Side-chain choices in a minibinder against a CENP-V/GFA domain protein

This site on a CENP-V/GFA domain-containing protein from Sphingomonadales posed a mixed chemical problem. Phenylalanines, isoleucines and a methionine formed a greasy surface across a helix and nearby loops, with lysines, arginines and aspartates close by. A binder had to cover the nonpolar groups while leaving the charged ones access to water or a partner.

Target sequence: MTSDLSFACDCGTVTGTMRVTSGEGDHVVCHCTDCQDLTHHLGHAERLLDAHGGTALYQTRCARMRLDTGRDRLACLHLTDAPTLRWYAACCRTPLFNTFKNGKLPFITILTATCDPARREQVFGPPRGHLFTQDAIGDASQLPKMGTPTLMRRFFVRAIKDIVSGDRRKAALFDATTLEPIATPHRLTGEERAALEGRRTKAGPDPT

Starting minibinder, 77 residues: MTAEEFLRNPNVRIFLRDMLIFDYILREVAGTSEEDVREIMEDTLLMFFRLYFRPQPPENFREFRDLFYRLRDIVFG

A model of the two together, with the target as the first chain:
Amino acid sequence: MTSDLSFACDCGTVTGTMRVTSGEGDHVVCHCTDCQDLTHHLGHAERLLDAHGGTALYQTRCARMRLDTGRDRLACLHLTDAPTLRWYAACCRTPLFNTFKNGKLPFITILTATCDPARREQVFGPPRGHLFTQDAIGDASQLPKMGTPTLMRRFFVRAIKDIVSGDRRKAALFDATTLEPIATPHRLTGEERAALEGRRTKAGPDPT
Amino acid sequence: MTAEEFLRNPNVRIFLRDMLIFDYILREVAGTSEEDVREIMEDTLLMFFRLYFRPQPPENFREFRDLFYRLRDIVFG
């Protein structure tokens, strides 16, 4: 089953389509501190994080996303020294995608909350499980966990397909020739990073 | 953390095996340059380390990275 699912930033300027094919992506809830920090930095944590600090993501092959409008408003940042590139709509600071720092390692995740609310539950189905629950807020002992090795293998299989087929050069967020991002990444300043660290230490010493 | 300590975790063992397969495919199937393979592999190791083993001192990542390359040399060298 293949479905085209629309996404949009909060103000409607950045829009596009995610192609969802059964077995070619994983719907997961990620509790890692980087995902939590991203939503706090961009100002959308109350809306995007669940009660345990989870962010619902769909990870798939790199060329399954098409930008339709607002390309000039799309921005990206590095939250930390990690190579993950965080894409957001500059107009309203809506986080949209996560990728590698360039197109050489092809993958994409989309924040499912940005997808069409009328269809996204049916199209994505239930999450396969919760990841990195050691970073979850509150009592996470009841969260349905899933095996990380299976997800990592599925991730690698998709990346290999994109590299071998040449599909990594069709990814919307990277130049087809250079594989560099279509927007210049911003790296958080030391002050911005310190604010995120201070928020985490105040917000809760007790993730389980 | 020592190499022995990392390898006690079955999830780490599976991840490192899958990384060895990925390294081989990049080199031998996709024809990726040595420079690009190194960049991809080290950054992928860092992403995993950062997300899975937080907070870690820098020397712990160096031990983890060095473990991967030792395994690569054993398997492919």

All structures and effects on binding described here came from computation rather than measurement. The starting binder met the target mainly through its second and third helices, and each design was made from the current lead and compared with it.

1. L51M with R54I ranked lower than the starting design. In the binder's third helix, methionine lay against target F132 as leucine had. In the following loop, R54 had formed a salt bridge with target D135, whereas isoleucine found no lasting partner. That was the visible loss, but with two edits together it could not be taken as the cause.

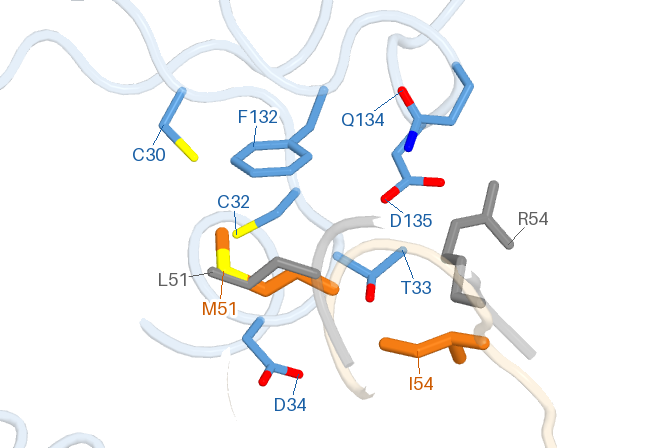
L51M and R54I near target F132 and D135, with old side chains in gray, new ones in orange and target residues in blue. Dashes in these pictures mark polar contacts in a single prediction; only those that persist from model to model count as bonds in the text.

2. D18P was predicted to bind worse. Binder D18, in the second helix, had paired with target R153 and rested against F156. Proline touched target M152 and F156 but could not make the salt bridge, and binder N11 left target P149. Proline also lacks the backbone NH that a helix uses for hydrogen bonding, so both charge and helix geometry may have suffered.

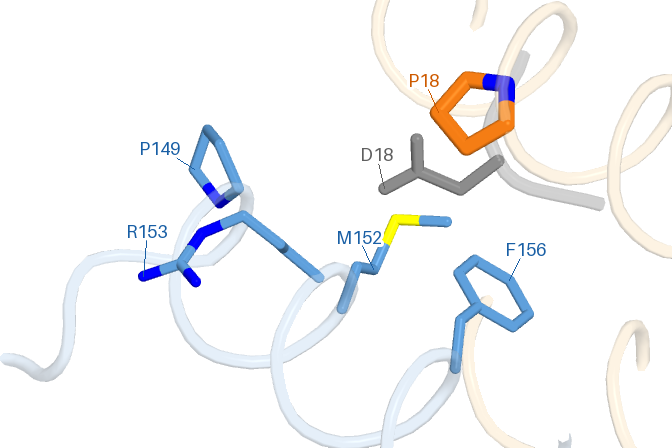
D18P beside target M152, R153 and F156.

3. R17D plus M47G was far inferior by the score. The second-helix edit removed a positive charge near target R153, but aspartate gained no stable contact. In the third helix, glycine gave up methionine's packing against target P83 and F107, and binder L46 and R50 lost contacts too. Missing bulk and a more flexible helix plausibly outweighed any relief of repulsion, although neither edit was tested alone.

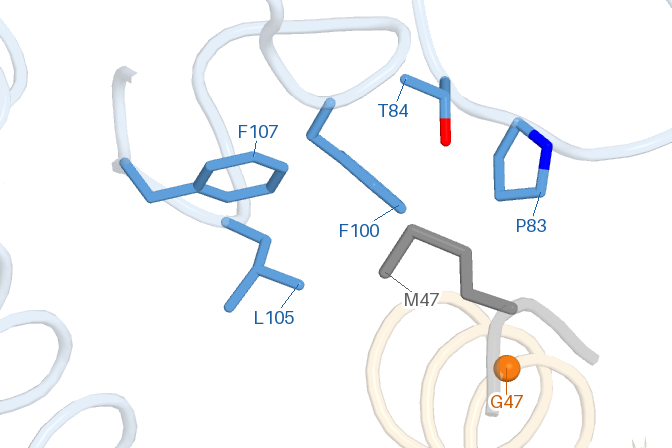
M47G with target P83, F100 and F107.

4. With F22D, the design ranked lower. Binder F22 had reached from the second helix into a hydrophobic patch made of target L105, F156, I160 and I163. Aspartate kept F156 and I160 and formed a salt bridge with target R153. The new charge pair apparently did not repay the loss of a broad nonpolar ring.

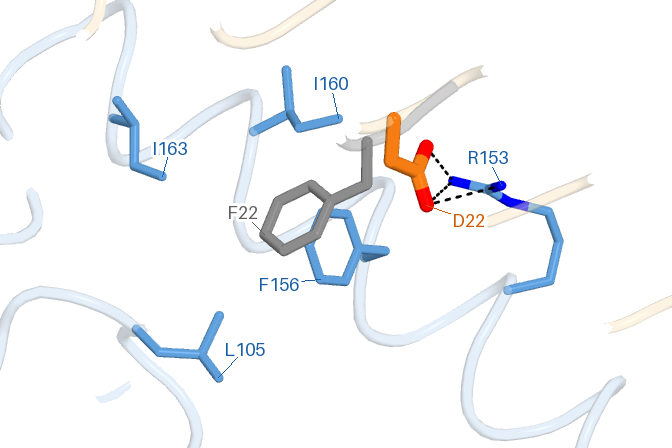
F22D among target L105, R153, F156, I160 and I163.

5. Y52W and R54H together left the ranking about the same. In the third helix, tryptophan lay against target M152 where tyrosine had met T148. Histidine in the loop only grazed target T33, and the salt bridge to target D135 disappeared. Either the old contacts contributed little or the two edits offset each other, and the starting design remained the current lead.

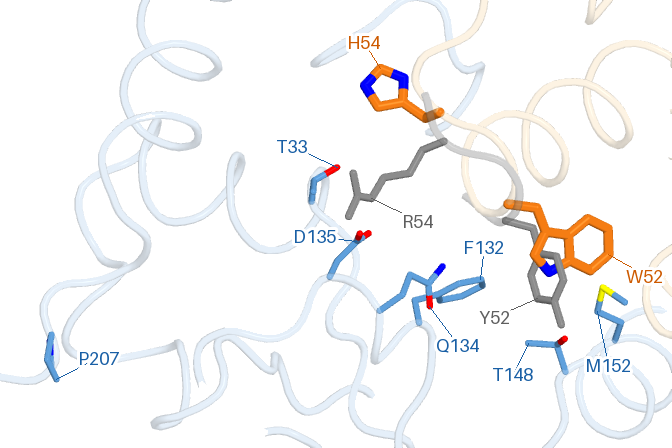
Y52W and R54H near target T33, D135, T148 and M152.

6. L26S with Y52F was predicted to bind far worse. In the second helix, leucine had rested on target I163, which the small, polar serine hardly reached. Binder residue 52 moved from target T148 to M152, and binder R50 lost its links to target D34 and T80. Reduced hydrophobic cover was a reasonable explanation, but the changes were spread over both helices and could not be assigned to one edit.

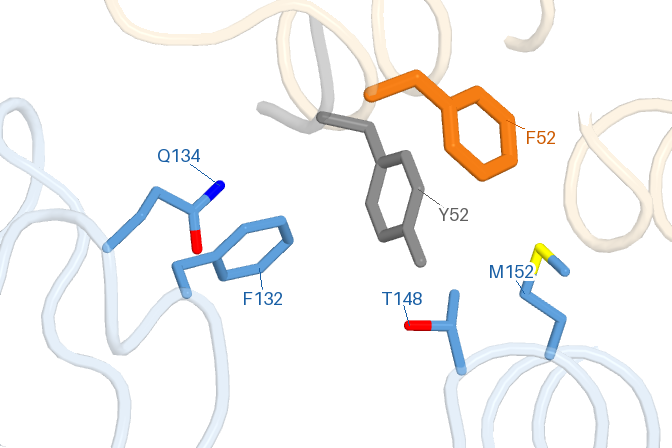
Y52F with target F132, T148 and M152.

7. M19A ranked higher and became the current lead. Methionine in the second helix had pressed against target F156, while alanine only brushed it. Binder F22 gained target A159 and binder F48 gained target T148, although some third-helix contacts, including M47 with target P83, were lost. The small, helix-friendly residue may have let its neighbours settle more comfortably against the target helix. A19 was carried forward.

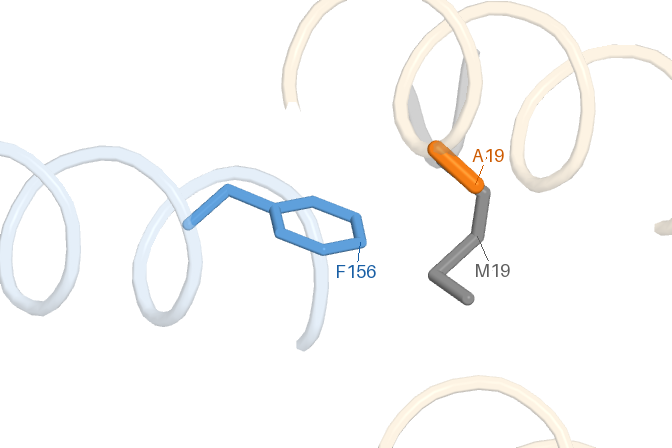
M19A next to target F156.

8. I14Y plus L51F was level with the current lead by the score. Tyrosine in the second helix made fuller contact with target P149 than isoleucine had, and phenylalanine took over leucine's contact with target F132. Larger rings against the same partners brought no evident net benefit, and neither edit was kept.

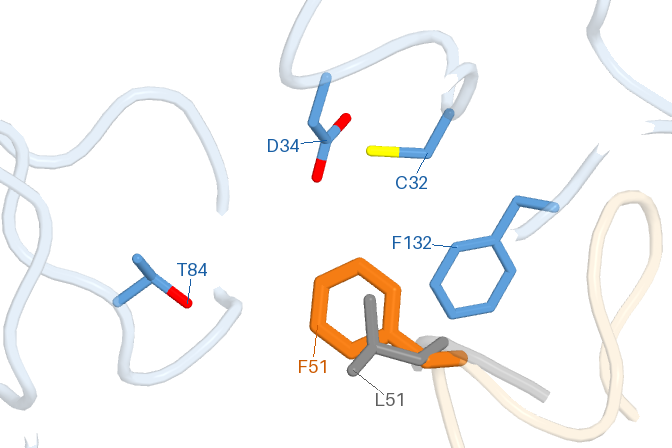
L51F near target D34, T84 and F132.

9. A19F combined with F22W ranked far lower. Binder F19 reached target M152 and F156, but tryptophan at 22 held only F156 and I160, losing target L105, A159 and I163. Binder F15 and D18 also came away from target F156. Two enlarged side chains about a helical turn apart probably crowded this surface, though their separate costs were unknown.

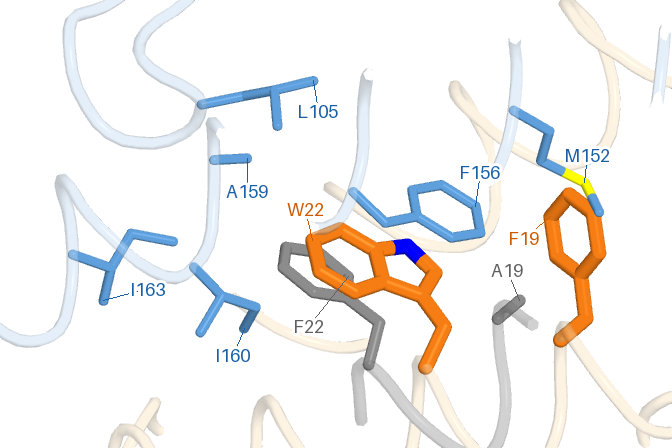
A19F and F22W with target L105, M152, F156 and I160.

10. Pairing A19F with L51I gave a design predicted to bind far worse. Isoleucine preserved the contact with target F132. Binder F19 again lay against target M152 and F156, and binder F15 again lost F156. The repeated pattern suggested that a ring at 19 displaced a useful neighbour, but a cost from the β-branched isoleucine in the third helix could not be excluded.

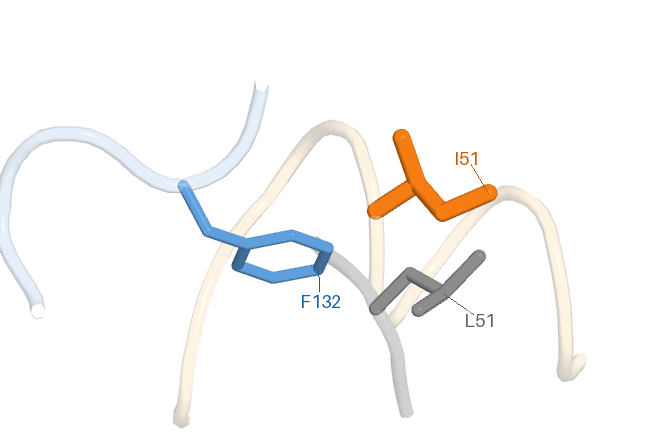
L51I beside target F132.

11. F22I with D43Q was far inferior by the score. Of the hydrophobic patch that binder F22 had covered, isoleucine reached only target F156. In the third helix, glutamine met target F100 and L105, replacing aspartate's contact with target P83 and its salt bridge to K101. Both nonpolar coverage and a charge pair were lost, and either could have contributed.

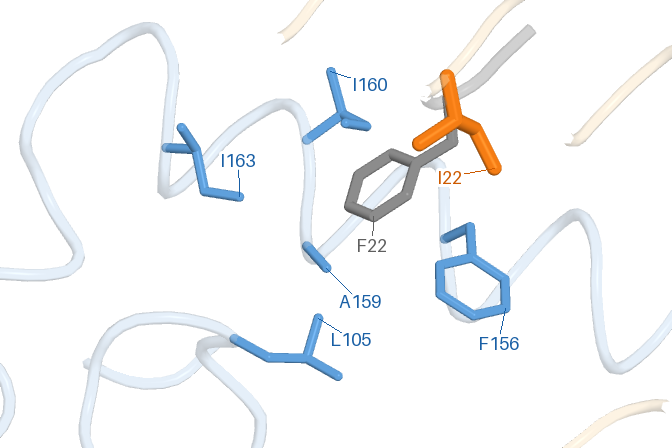
F22I among target L105, F156, A159, I160 and I163.

12. Y52E was predicted to bind about as well as the current lead and was not kept. Glutamate formed a hydrogen bond to target T148 in place of tyrosine's packing. Elsewhere, binder L51 gained target T148, while binder D43 lost its salt bridge to target K101. An aromatic ring at binder position 52 therefore appeared dispensable.

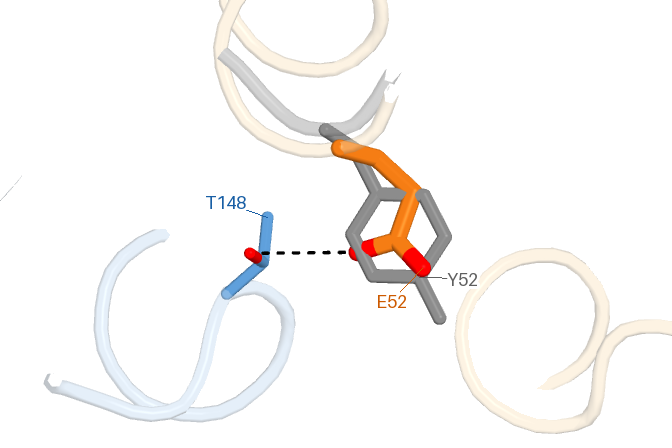
Y52E at target T148, with the old binder laid onto the new pose.

13. L26K ranked far lower. Binder L26 had sat against target I163, but the lysine variant could not be placed on the target with confidence, so its contacts offered no reliable explanation. Putting a charge beside a nonpolar surface is generally costly, and that may have been the difficulty here.

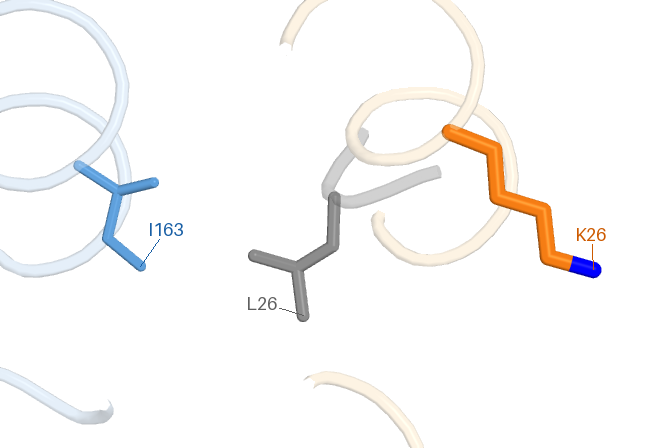
L26K near target I163, with the variant laid onto the earlier design's pose.

14. T32L with R54G was superior by the score, and both loop edits joined M19A in the current lead. Threonine had lacked a steady partner, whereas leucine lay against target K104, whose side chain is largely hydrocarbon. Glycine only skimmed target Q134, giving up arginine's hydrogen bond to target T33 and salt bridges to target D34 and D135. Binder I25 and V29 took over target I163 from F22 and L26, and binder A30 gained a backbone hydrogen bond to target R168. This reseating may have outweighed the lost polar contacts, but neither edit could be credited alone.

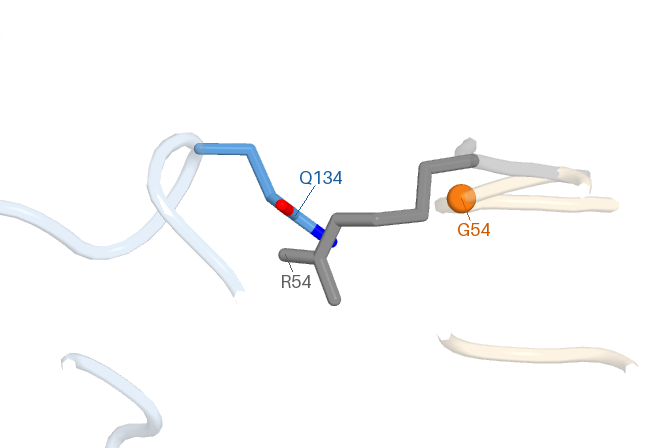
R54G near target Q134, with the old binder laid onto the new pose.

15. F22Y was predicted to bind far worse than the current lead. Tyrosine retained target F156, A159 and I160 but lost L105. Binder I25 and V29 left target I163, and the backbone bond to target R168 disappeared. Since only a hydroxyl had been added, the likely problem was extra length or polarity in a closely fitted hydrophobic spot.

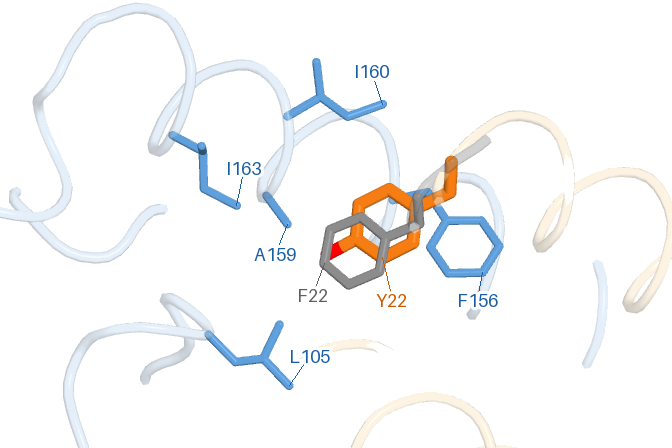
F22Y with target L105, F156, A159 and I160.

16. F22Y together with D36T ranked far lower. Tyrosine again missed target L105, with the same losses at binder I25, V29 and A30. In the third helix, threonine still touched target K104 but could not replace aspartate's salt bridge. F22Y alone had already produced a large drop, so this pairing said little about D36T beyond its failure to compensate.

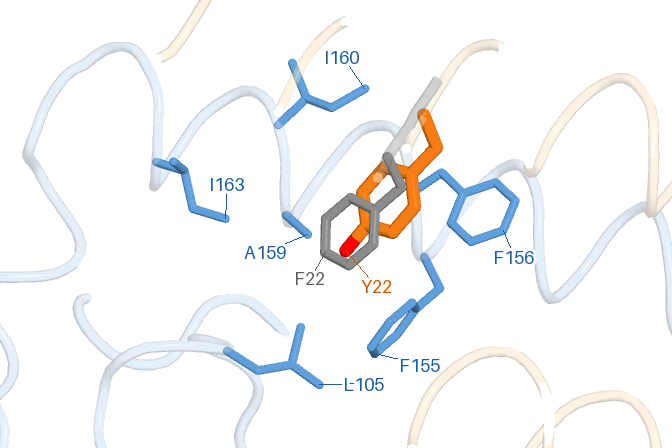
F22Y amid target L105, F155, F156, I160 and I163.

17. On its own, F22I was far inferior by the score. Isoleucine held only target F156, the binder shifted its pose, and binder F15 lost target M152 and F156. Salt bridges gained with target K101 and K104 did not make up the difference. Hydrophobicity alone seemed insufficient at binder position 22, where the reach and flat shape of phenylalanine probably mattered too.

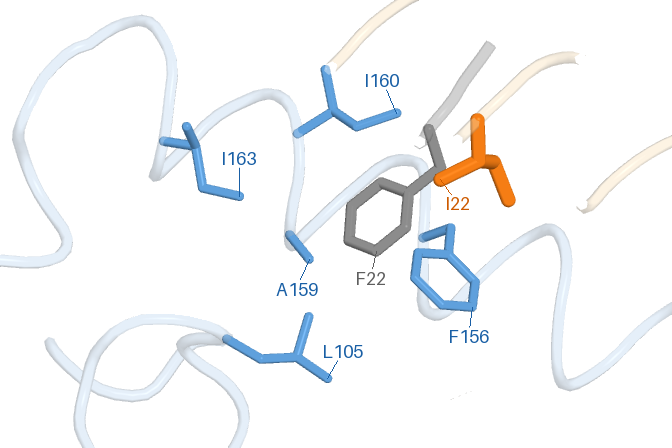
F22I beside target L105, F156, A159 and I160.

18. D36Y was predicted to bind worse. Tyrosine stayed against target K104 and added a hydrogen bond to target R168, but the salt bridge to K104 was gone. Binder F22 also lost target L105, and binder I25 and V29 lost target I163. The missing charge, the disturbed packing or both could have accounted for the decline.

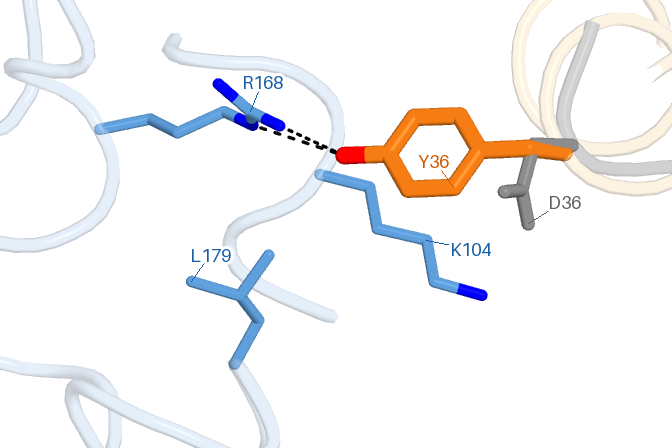
D36Y with target K104, R168 and L179, the old binder laid onto the new pose.

The best design overall was design 14, carrying M19A, T32L and R54G. It ranked far higher than the start, and its interface was predicted with confidence.

Final sequence: MTAEEFLRNPNVRIFLRDALIFDYILREVAGLSEEDVREIMEDTLLMFFRLYFGPQPPENFREFRDLFYRLRDIVFG

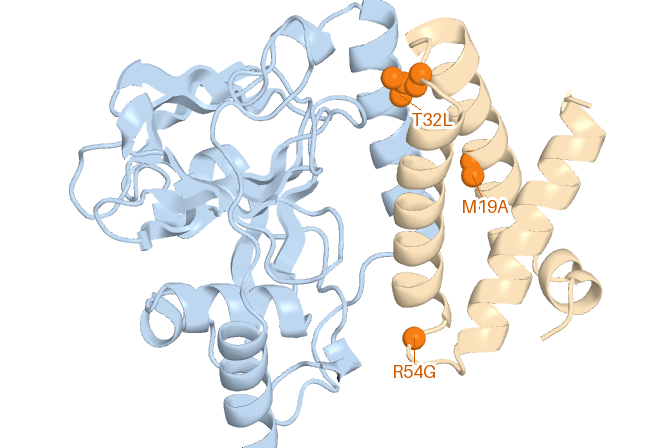
The whole final complex, with the target in pale blue, the binder in pale orange and side chains that differ from the start as orange spheres.

The predictions favored a binder that fitted closely over the target's hydrophobic surface around L105, F156, A159 and I160. Phenylalanine at binder position 22 was the clearest preference: aspartate, tyrosine and isoleucine each ranked lower alone, as did tryptophan in a pair. Next to it, position 19 was best kept small, with alanine ahead of methionine and both designs containing F19 far behind. Nonpolar binder residues F15, I25, V29, I40, M47, F48 and L51 completed the modelled packing, although several of these were never varied.

Around that core, the predictions favored aspartates at binder positions 18 and 36, facing target R153 and K104, and the combination of leucine at 32 with glycine at 54. Binder position 52 tolerated a polar replacement, and the salt bridges from position 54 were not required. The edits to avoid were proline at 18, lysine at 26 and any of the tested departures from F22, along with serine at 26 and glycine at 47 on the weaker evidence of paired edits. Designs that gained a salt bridge or hydrogen bond while losing central hydrophobic packing were generally predicted to bind worse.